A binder for this cold shock domain-containing protein from Gammaproteobacteria faces a mixed chemical problem. The site exposes aromatic rings, which offer nonpolar packing, right beside charged and polar groups, which need partners to replace the water they lose on burial.

Target sequence: MQRGDEYQPSDNLGGGEKTGSISDMVYSKGYGFIYSPGFDDNIFFHASGVEDNLFNDLHEGMDVCFSVERGNRGLVATGVKKV

Starting antibody Fv: VH: QVQLVQSGAEVRKPGASVKVSCKASGDTFSKSDFSWVRQAPGQGLEWMGSIYPFIGKVAYAQKFQGRVTITADESTSTAYMELSSLRSEDTAIYYCARSNYRDSPFDSWGKGTLVTVSS VL: DIQMTQSPSTLSASIGDRVTITCRASEGVKDELAWYQQKPGKAPKLLIYKGSRLDSGAPSRFSGSGSGTDFTLTISSLQPDDFATYYCQQHLFFRSTFGGGTKLEIK

Predicted structure:
């Protein structure tokens, strides 16, 4: 493996804190989606990506802040919390 | 419109296995989770299990754990349910049902597959 | 698994009646409850989801209420097409349970 094949920090889509509102809560499946104006599609988040294990306290329409990462199936929100 | 086309009726002897297929039409497979629900003659609906391809998960009802296997094949847009160690009380209509991955309810149902287990 | 107790098991009613059917969960299920209608020889049909949201294919005389453990399906004015069996279903956290069903018959 050449050194040039190593992970580059610039491949990380997540930067500073983002804000948005919860568009969907899918309690049956343990995930939800966030609308954020800077993104073409709503952003998936899993219950494990919600701070302080507060997934069950989140509701559609709530304002949240979060970080964005690239997952296997697209962008993923992490560090999700109510603002 | 989402259509779910199930495989044809099956007859099996006790102790055998059966595998029922459910083909999703249109562009729905990649956005769908699939569930299997059975109904014995004169009885109510009984959830057997669900597969959630979007997140790579399968869940089974406690009653069927160890006898049922639910799989999905994206290349053929088909979900499968296999029930092993069949008994006469497994005689039922087996439905596949679909939910949108952004949602929870079973908004589309197949027409059902009759499985008859007789000695 | 969460148990769903549906009542009554059979209900006789006349055209034009207001009908209510109840469903109780053994544990809180939030609003993750759906109602289905099934006619003899046919697959179930979705009526209500998330406890109270009417499916676009369901007549407006159907309504749902409740959250947590206690849920109600209401038909405001019974029509001939409404004689069928009704099932509630919880679908919290990857798992699901149906109620025992309510057969709605002509009085």

Residues are numbered sequentially along each chain. All structures and binding effects here are computed predictions, not measurements.

At the start, the heavy chain surrounds target K29 and covers target Y31, F33 and F44, an aromatic patch on the strands. The light chain meets target Y27 and S28 in a helix. Each trial modifies the reference, the best design so far.

Problem 1. Is heavy-chain F54Y/S104Q predicted to strengthen or weaken the complex?

Solution. It weakens the modelled complex, so the starting design stays. Heavy-chain F54 in CDR-H2 rests against target Y31 and F44, while heavy-chain S104 in CDR-H3 hydrogen-bonds to target S28. An added hydroxyl or a longer side chain might fit poorly, but the variant has no reliable structure to check.

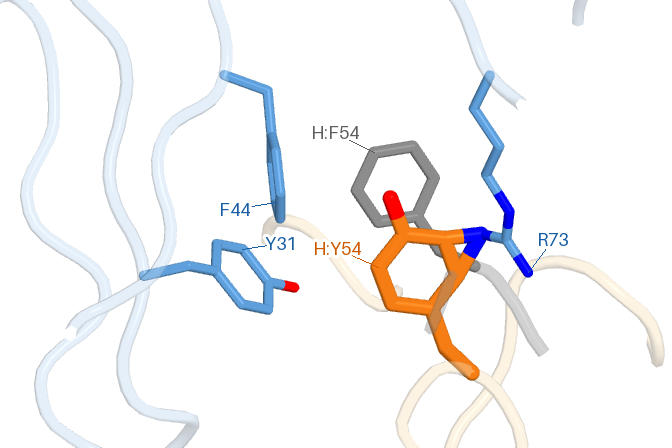
Heavy-chain F54Y, with the old side chain gray, the new one orange, and target Y31, F44 and R73 blue. In every panel, a dashed line is a polar contact in that particular model; the discussion ignores those that don't recur across predictions.

Problem 2. What is the predicted binding consequence of heavy-chain D33Q/I55D?

Solution. Decline, and neither is kept. Heavy-chain D33 in CDR-H1 forms a salt bridge with target K29, and heavy-chain I55 lies against target Y31 and F44. The new geometry is uncertain, but removing the lysine's countercharge and placing a carboxylate against rings could both be costly.

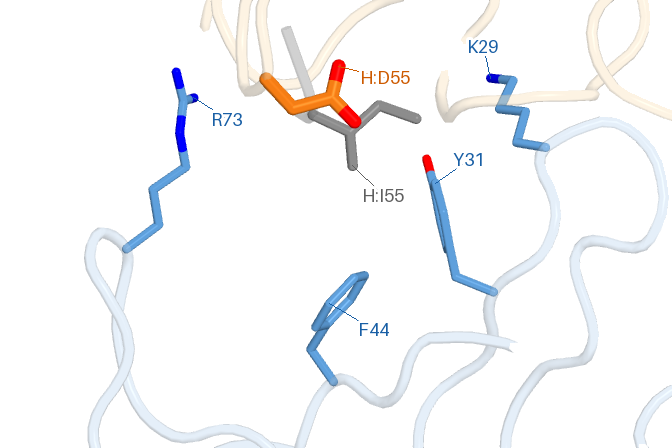
Heavy-chain I55D, laid onto the earlier pose, with target K29, Y31, F44 and R73.

Problem 3. Imagine the reference with only heavy-chain R102K and light-chain S96F changed. How would its affinity compare?

Solution. Predicted affinity is much higher, and this becomes the reference. Light-chain S96 in CDR-L3 has no steady contact, whereas phenylalanine reaches target S28. Heavy-chain K102 lies against target D24 and F33, without arginine's salt bridge to D24. A backbone hydrogen bond with target S28 shifts from light-chain F93 to L92, and light-chain E32 and K50 each lose a bond to the target backbone. Better packing may outweigh these losses, though neither substitution is tested alone.

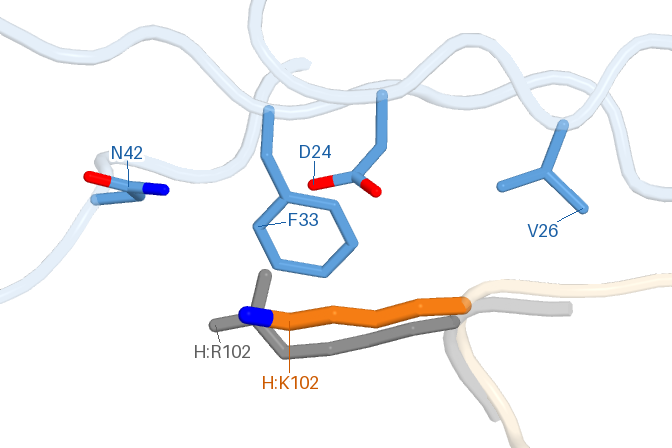
Heavy-chain R102K with target D24, V26, F33 and N42.

Problem 4. Tighter or looser binding after heavy-chain T28S/V58A?

Solution. Much looser, by prediction, and the reference stands. Neither position, in CDR-H1 and CDR-H2 respectively, steadily touches the target before or after. The contacts do not explain this result.

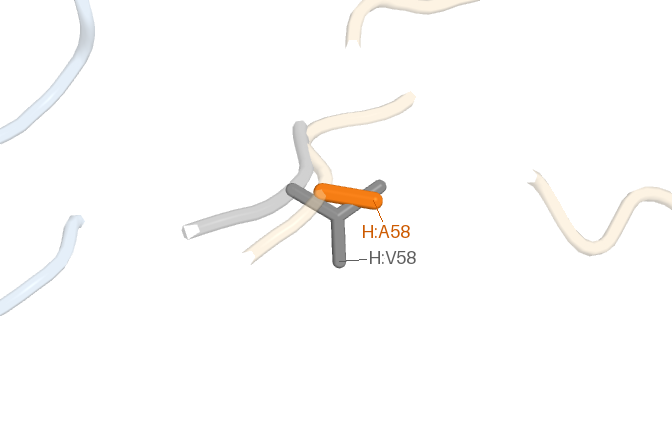
Heavy-chain V58A, with the old binder laid onto the new pose and no target residue close enough to draw.

Problem 5. Does heavy-chain F54Y/K57N with light-chain F96W strengthen or weaken the complex?

Solution. It greatly weakens the predicted complex and is dropped. In the reference, heavy-chain F54 spans target Y31, F33 and F44, light-chain F96 meets target S28, and heavy-chain K57 has no steady contact. The variant cannot be placed confidently, so crowding by the larger aromatics is only a possibility.

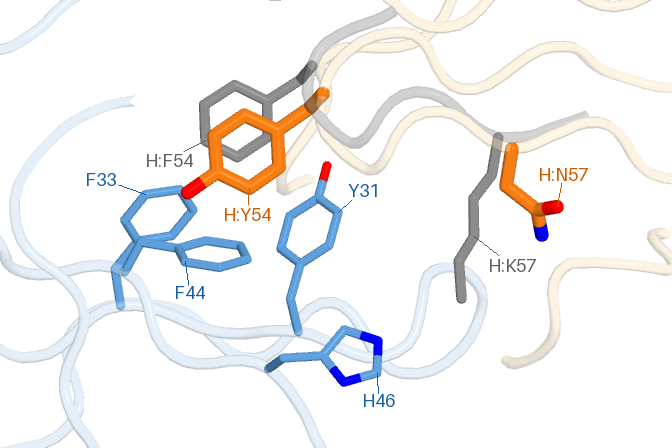
Heavy-chain F54Y/K57N, laid onto the earlier pose, with target Y31, F33, F44 and H46.

Problem 6. How would you sum up binding after heavy-chain Y52Q and light-chain F96S?

Solution. A steep predicted decline, leaving the reference unchanged. The substitutions remove rings that sit against target K29 and S28, respectively. No dependable pose emerges, but smaller polar side chains probably cover this surface less well.

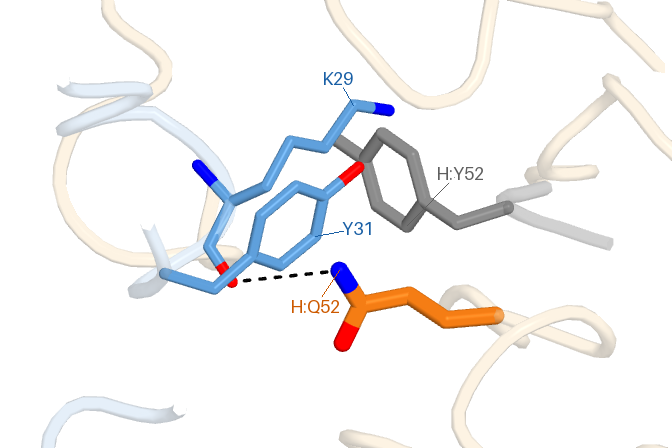
Heavy-chain Y52Q with target K29 and Y31.

Problem 7. Suppose a binder differs from the reference only by heavy-chain I55R/Y101T. How would its affinity compare?

Solution. Expected affinity is far lower, and both are discarded. Heavy-chain I55 covers target Y31 and F44, while heavy-chain Y101 in CDR-H3 leans on target F33. A long cation and a short threonine may suit this aromatic patch poorly, although the variant's placement is unresolved.

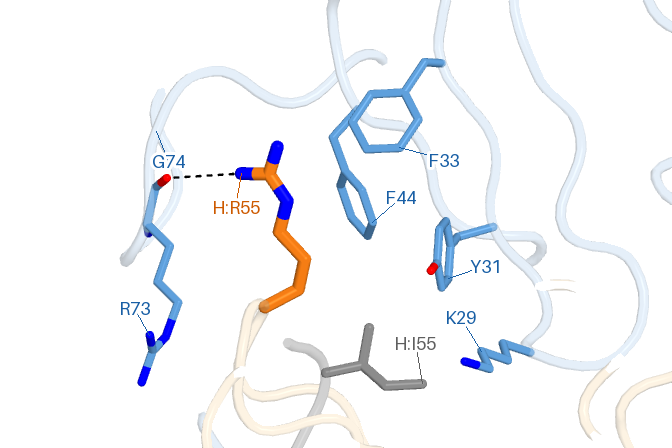
Heavy-chain I55R with target Y31, F33, F44 and R73.

Problem 8. Tighter or looser after heavy-chain Y101R and light-chain F93W?

Solution. Looser in the model, so neither carries forward. Heavy-chain R101 keeps the backbone hydrogen bond to target Y31 but loses tyrosine's packing against target F33. Light-chain W93 only grazes target S28, as phenylalanine does, and also brushes target N56. The lost ring contact is a plausible cause.

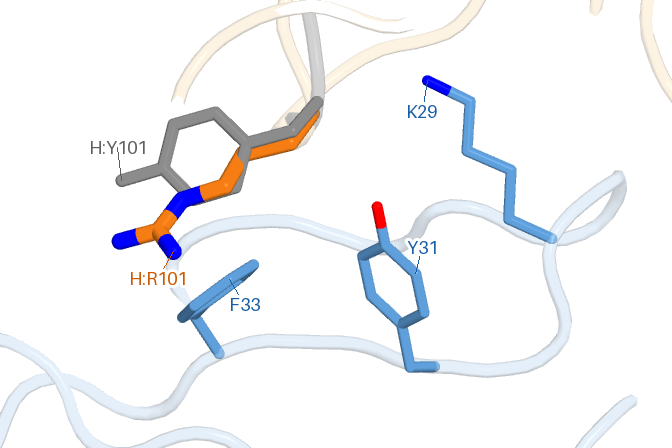
Heavy-chain Y101R with target K29, Y31 and F33.

Problem 9. Do heavy-chain F54M and light-chain L92I strengthen or weaken the complex?

Solution. They are predicted to weaken it, and the reference holds. Heavy-chain M54 still covers target Y31 and F44 but loses target F33 and the backbone hydrogen bond to target R73. Light-chain I92 gives up leucine's packing against target Y27 and its backbone bond with target S28. Both replacements are hydrophobic, suggesting that shape matters too.

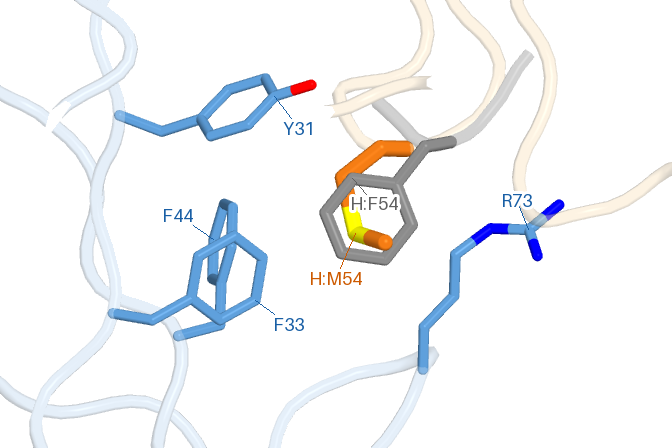
Heavy-chain F54M with target Y31, F33, F44 and R73.

Problem 10. Briefly, what is the binding consequence of heavy-chain S104A and light-chain F94L?

Solution. A large computed decline, so the pair is dropped. Alanine lacks the hydroxyl that heavy-chain S104 offers target S28, while light-chain F94 only skims that same target residue. Without a trustworthy structure for the variant, the cause stays open.

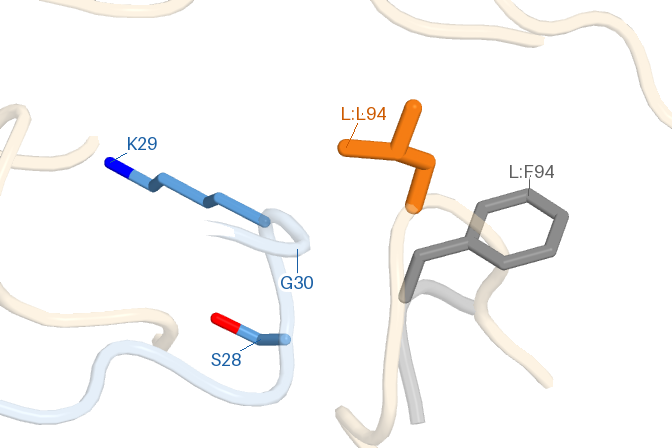
Light-chain F94L with target S28, K29 and G30.

Problem 11. Picture the reference with heavy-chain D103S and light-chain F93E. How would its affinity compare?

Solution. Predicted affinity is higher, and both enter the reference. Heavy-chain S103 retains the backbone hydrogen bond to target K29, which needs no particular side chain. Light-chain E93, like phenylalanine, hardly reaches target S28. The contacts do not explain the gain, though replacing an underused hydrophobic ring with a charge may help.

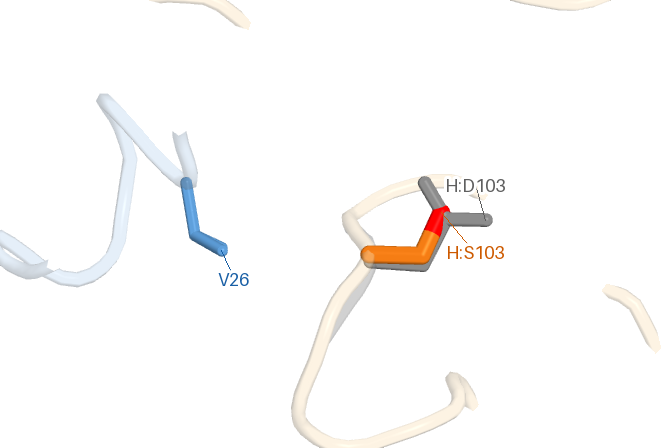
Heavy-chain D103S with target V26.

Problem 12. Tighter or looser after heavy-chain D33E/G56S and light-chain K30R?

Solution. Much looser, as modelled, and none is kept. Heavy-chain E33 preserves the salt bridge to target K29, and light-chain R30 in CDR-L1 preserves contacts with target Y27 and N56. In CDR-H2, position 56 loses its faint touch on target R73, heavy-chain F54 gains packing there, and heavy-chain I55 leaves target F44. Replacing glycine might strain the loop, but these modest shifts hardly explain so large a loss.

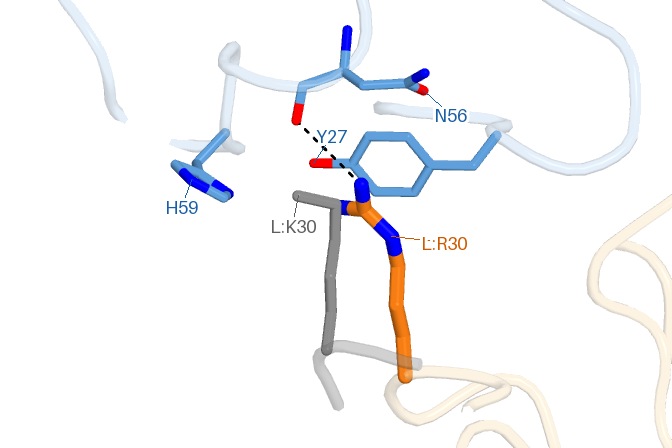
Light-chain K30R with target Y27, N56 and H59.

Problem 13. Does heavy-chain P53N/N100H/P105Y strengthen or weaken the complex?

Solution. It strengthens the predicted complex and becomes the reference. Heavy-chain N53 newly brushes target R73, heavy-chain H100 keeps the backbone hydrogen bond to target K29, and position 105 still lacks steady contact. Replacing two prolines may let CDR-H2 and CDR-H3 settle more favorably, but the contacts reveal little.

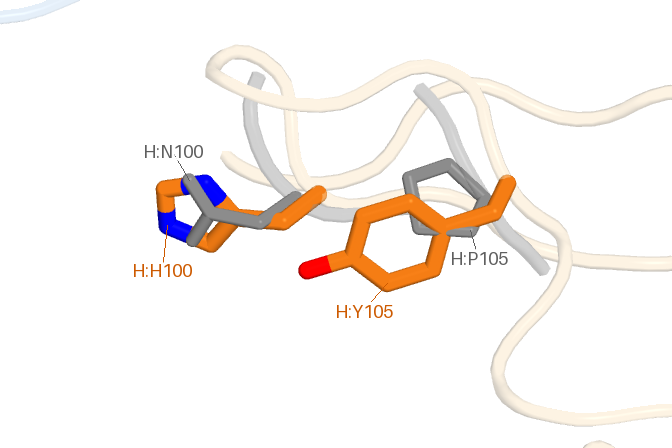
Heavy-chain N100H/P105Y, with no target residue near enough to draw.

Problem 14. On this reference, what is the binding consequence of heavy-chain S104A and light-chain F94L?

Solution. Essentially none is predicted, and the reference stays. Heavy-chain A104 trades the hydrogen bond to target S28 for glancing contacts with target V26, S28 and K29. Light-chain position 94 remains marginal, and heavy-chain I55 loses target F44. The same pair fares far worse in trial 10, so tolerance appears to depend on the surrounding loops.

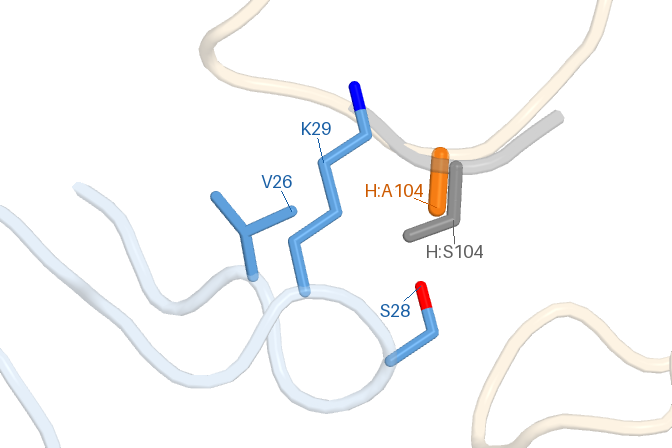
Heavy-chain S104A with target V26, S28 and K29.

Problem 15. Imagine changing only heavy-chain S99W/H100Q. How would affinity compare?

Solution. Computed affinity is far lower, and the variant is set aside. In the reference, both CDR-H3 residues hydrogen-bond to target K29, H100 through its backbone. Tryptophan may be too bulky for the space around this lysine, though no reliable pose confirms it.

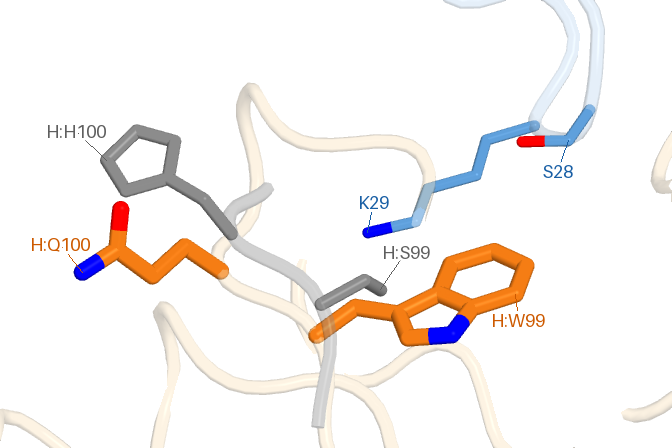
Heavy-chain S99W/H100Q with target S28 and K29.

Problem 16. Tighter or looser after heavy-chain F54V/S104Q?

Solution. Much looser by prediction, so neither is retained. Heavy-chain V54 keeps the backbone bond to target R73 but loses packing across target Y31, F33 and F44. Heavy-chain Q104 adds packing and hydrogen bonds around target V26, Y27 and S28. Elsewhere, light-chain F94 settles against target S28, and heavy-chain K102 leaves target D24. The added contacts apparently cannot repay the loss at the aromatic patch.

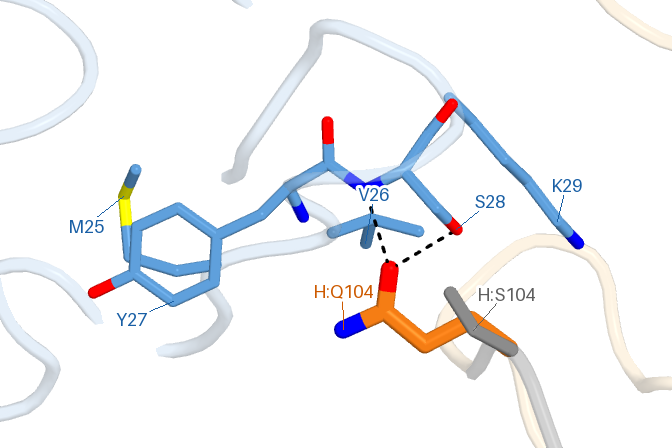
Heavy-chain S104Q with target V26, Y27, S28 and K29.

Problem 17. Does heavy-chain Y105P with light-chain E93F/F94L strengthen or weaken the complex?

Solution. It weakens the modelled complex, and the reference stands. Heavy-chain position 105 stays out of steady contact, and both light-chain positions still only graze target S28. Heavy-chain I55 loses target F44, but that loss and F94L both occur in the neutral trial 14. This points tentatively to the two reversions, for reasons the contacts do not show.

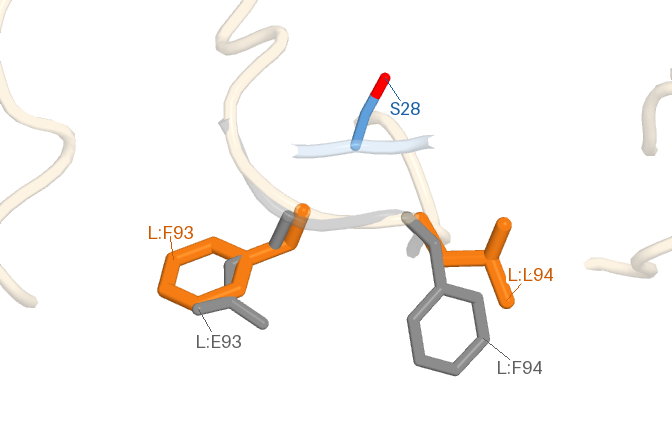
Light-chain E93F/F94L with target S28.

Problem 18. What is the predicted binding consequence of heavy-chain K102E and light-chain F94Y?

Solution. Decline, and neither is adopted. Heavy-chain E102 still lies against target F33 but brings a negative charge close to target D24, where lysine supplies a positive one. Light-chain Y94 remains at the fringe of target S28. Repulsion is the likeliest explanation.

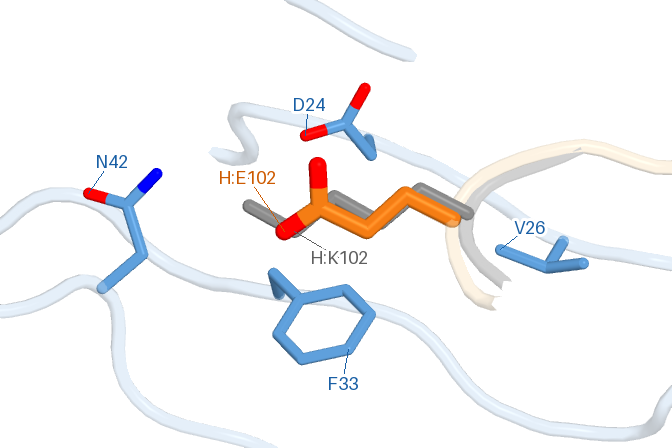
Heavy-chain K102E with target D24, V26, F33 and N42.

The best design overall is the reference from trial 13, carrying heavy-chain P53N/N100H/R102K/D103S/P105Y and light-chain F93E/S96F. Its interface is confidently modelled, and its predicted binding is far better than that of the start.

Final sequence: VH: QVQLVQSGAEVRKPGASVKVSCKASGDTFSKSDFSWVRQAPGQGLEWMGSIYNFIGKVAYAQKFQGRVTITADESTSTAYMELSSLRSEDTAIYYCARSHYKSSYFDSWGKGTLVTVSS VL: DIQMTQSPSTLSASIGDRVTITCRASEGVKDELAWYQQKPGKAPKLLIYKGSRLDSGAPSRFSGSGSGTDFTLTISSLQPDDFATYYCQQHLEFRFTFGGGTKLEIK

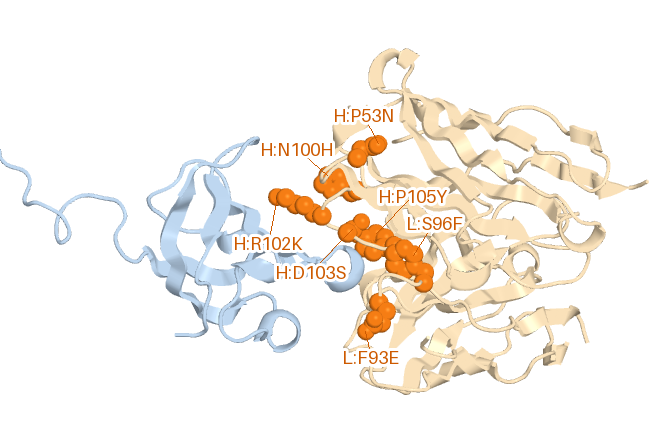
The whole final complex, with the target pale blue, the binder pale orange, and side chains that differ from the start as orange spheres.

What does this target want? Substitutions always come in groups here, so each preference is an inference. Over target Y31, F33 and F44, the predictions favor broad nonpolar cover from heavy-chain F54, I55 and Y101. Around target K29, they favor a short acid at heavy-chain 33, a ring at 52 and a small hydrogen-bonding residue at 99, while 100 and 103 bond through the backbone and can accept some change. Near target D24, they favor a positive side chain at heavy-chain 102. At target Y27 and S28, they favor leucine at light-chain 92 and phenylalanine at 96.

The predictions argue against shrinking or charging the residues that cover the aromatic patch, crowding target K29, and setting an acid beside target D24. They also favor care at loop positions with little target contact, where substitutions accompany both gains and large losses.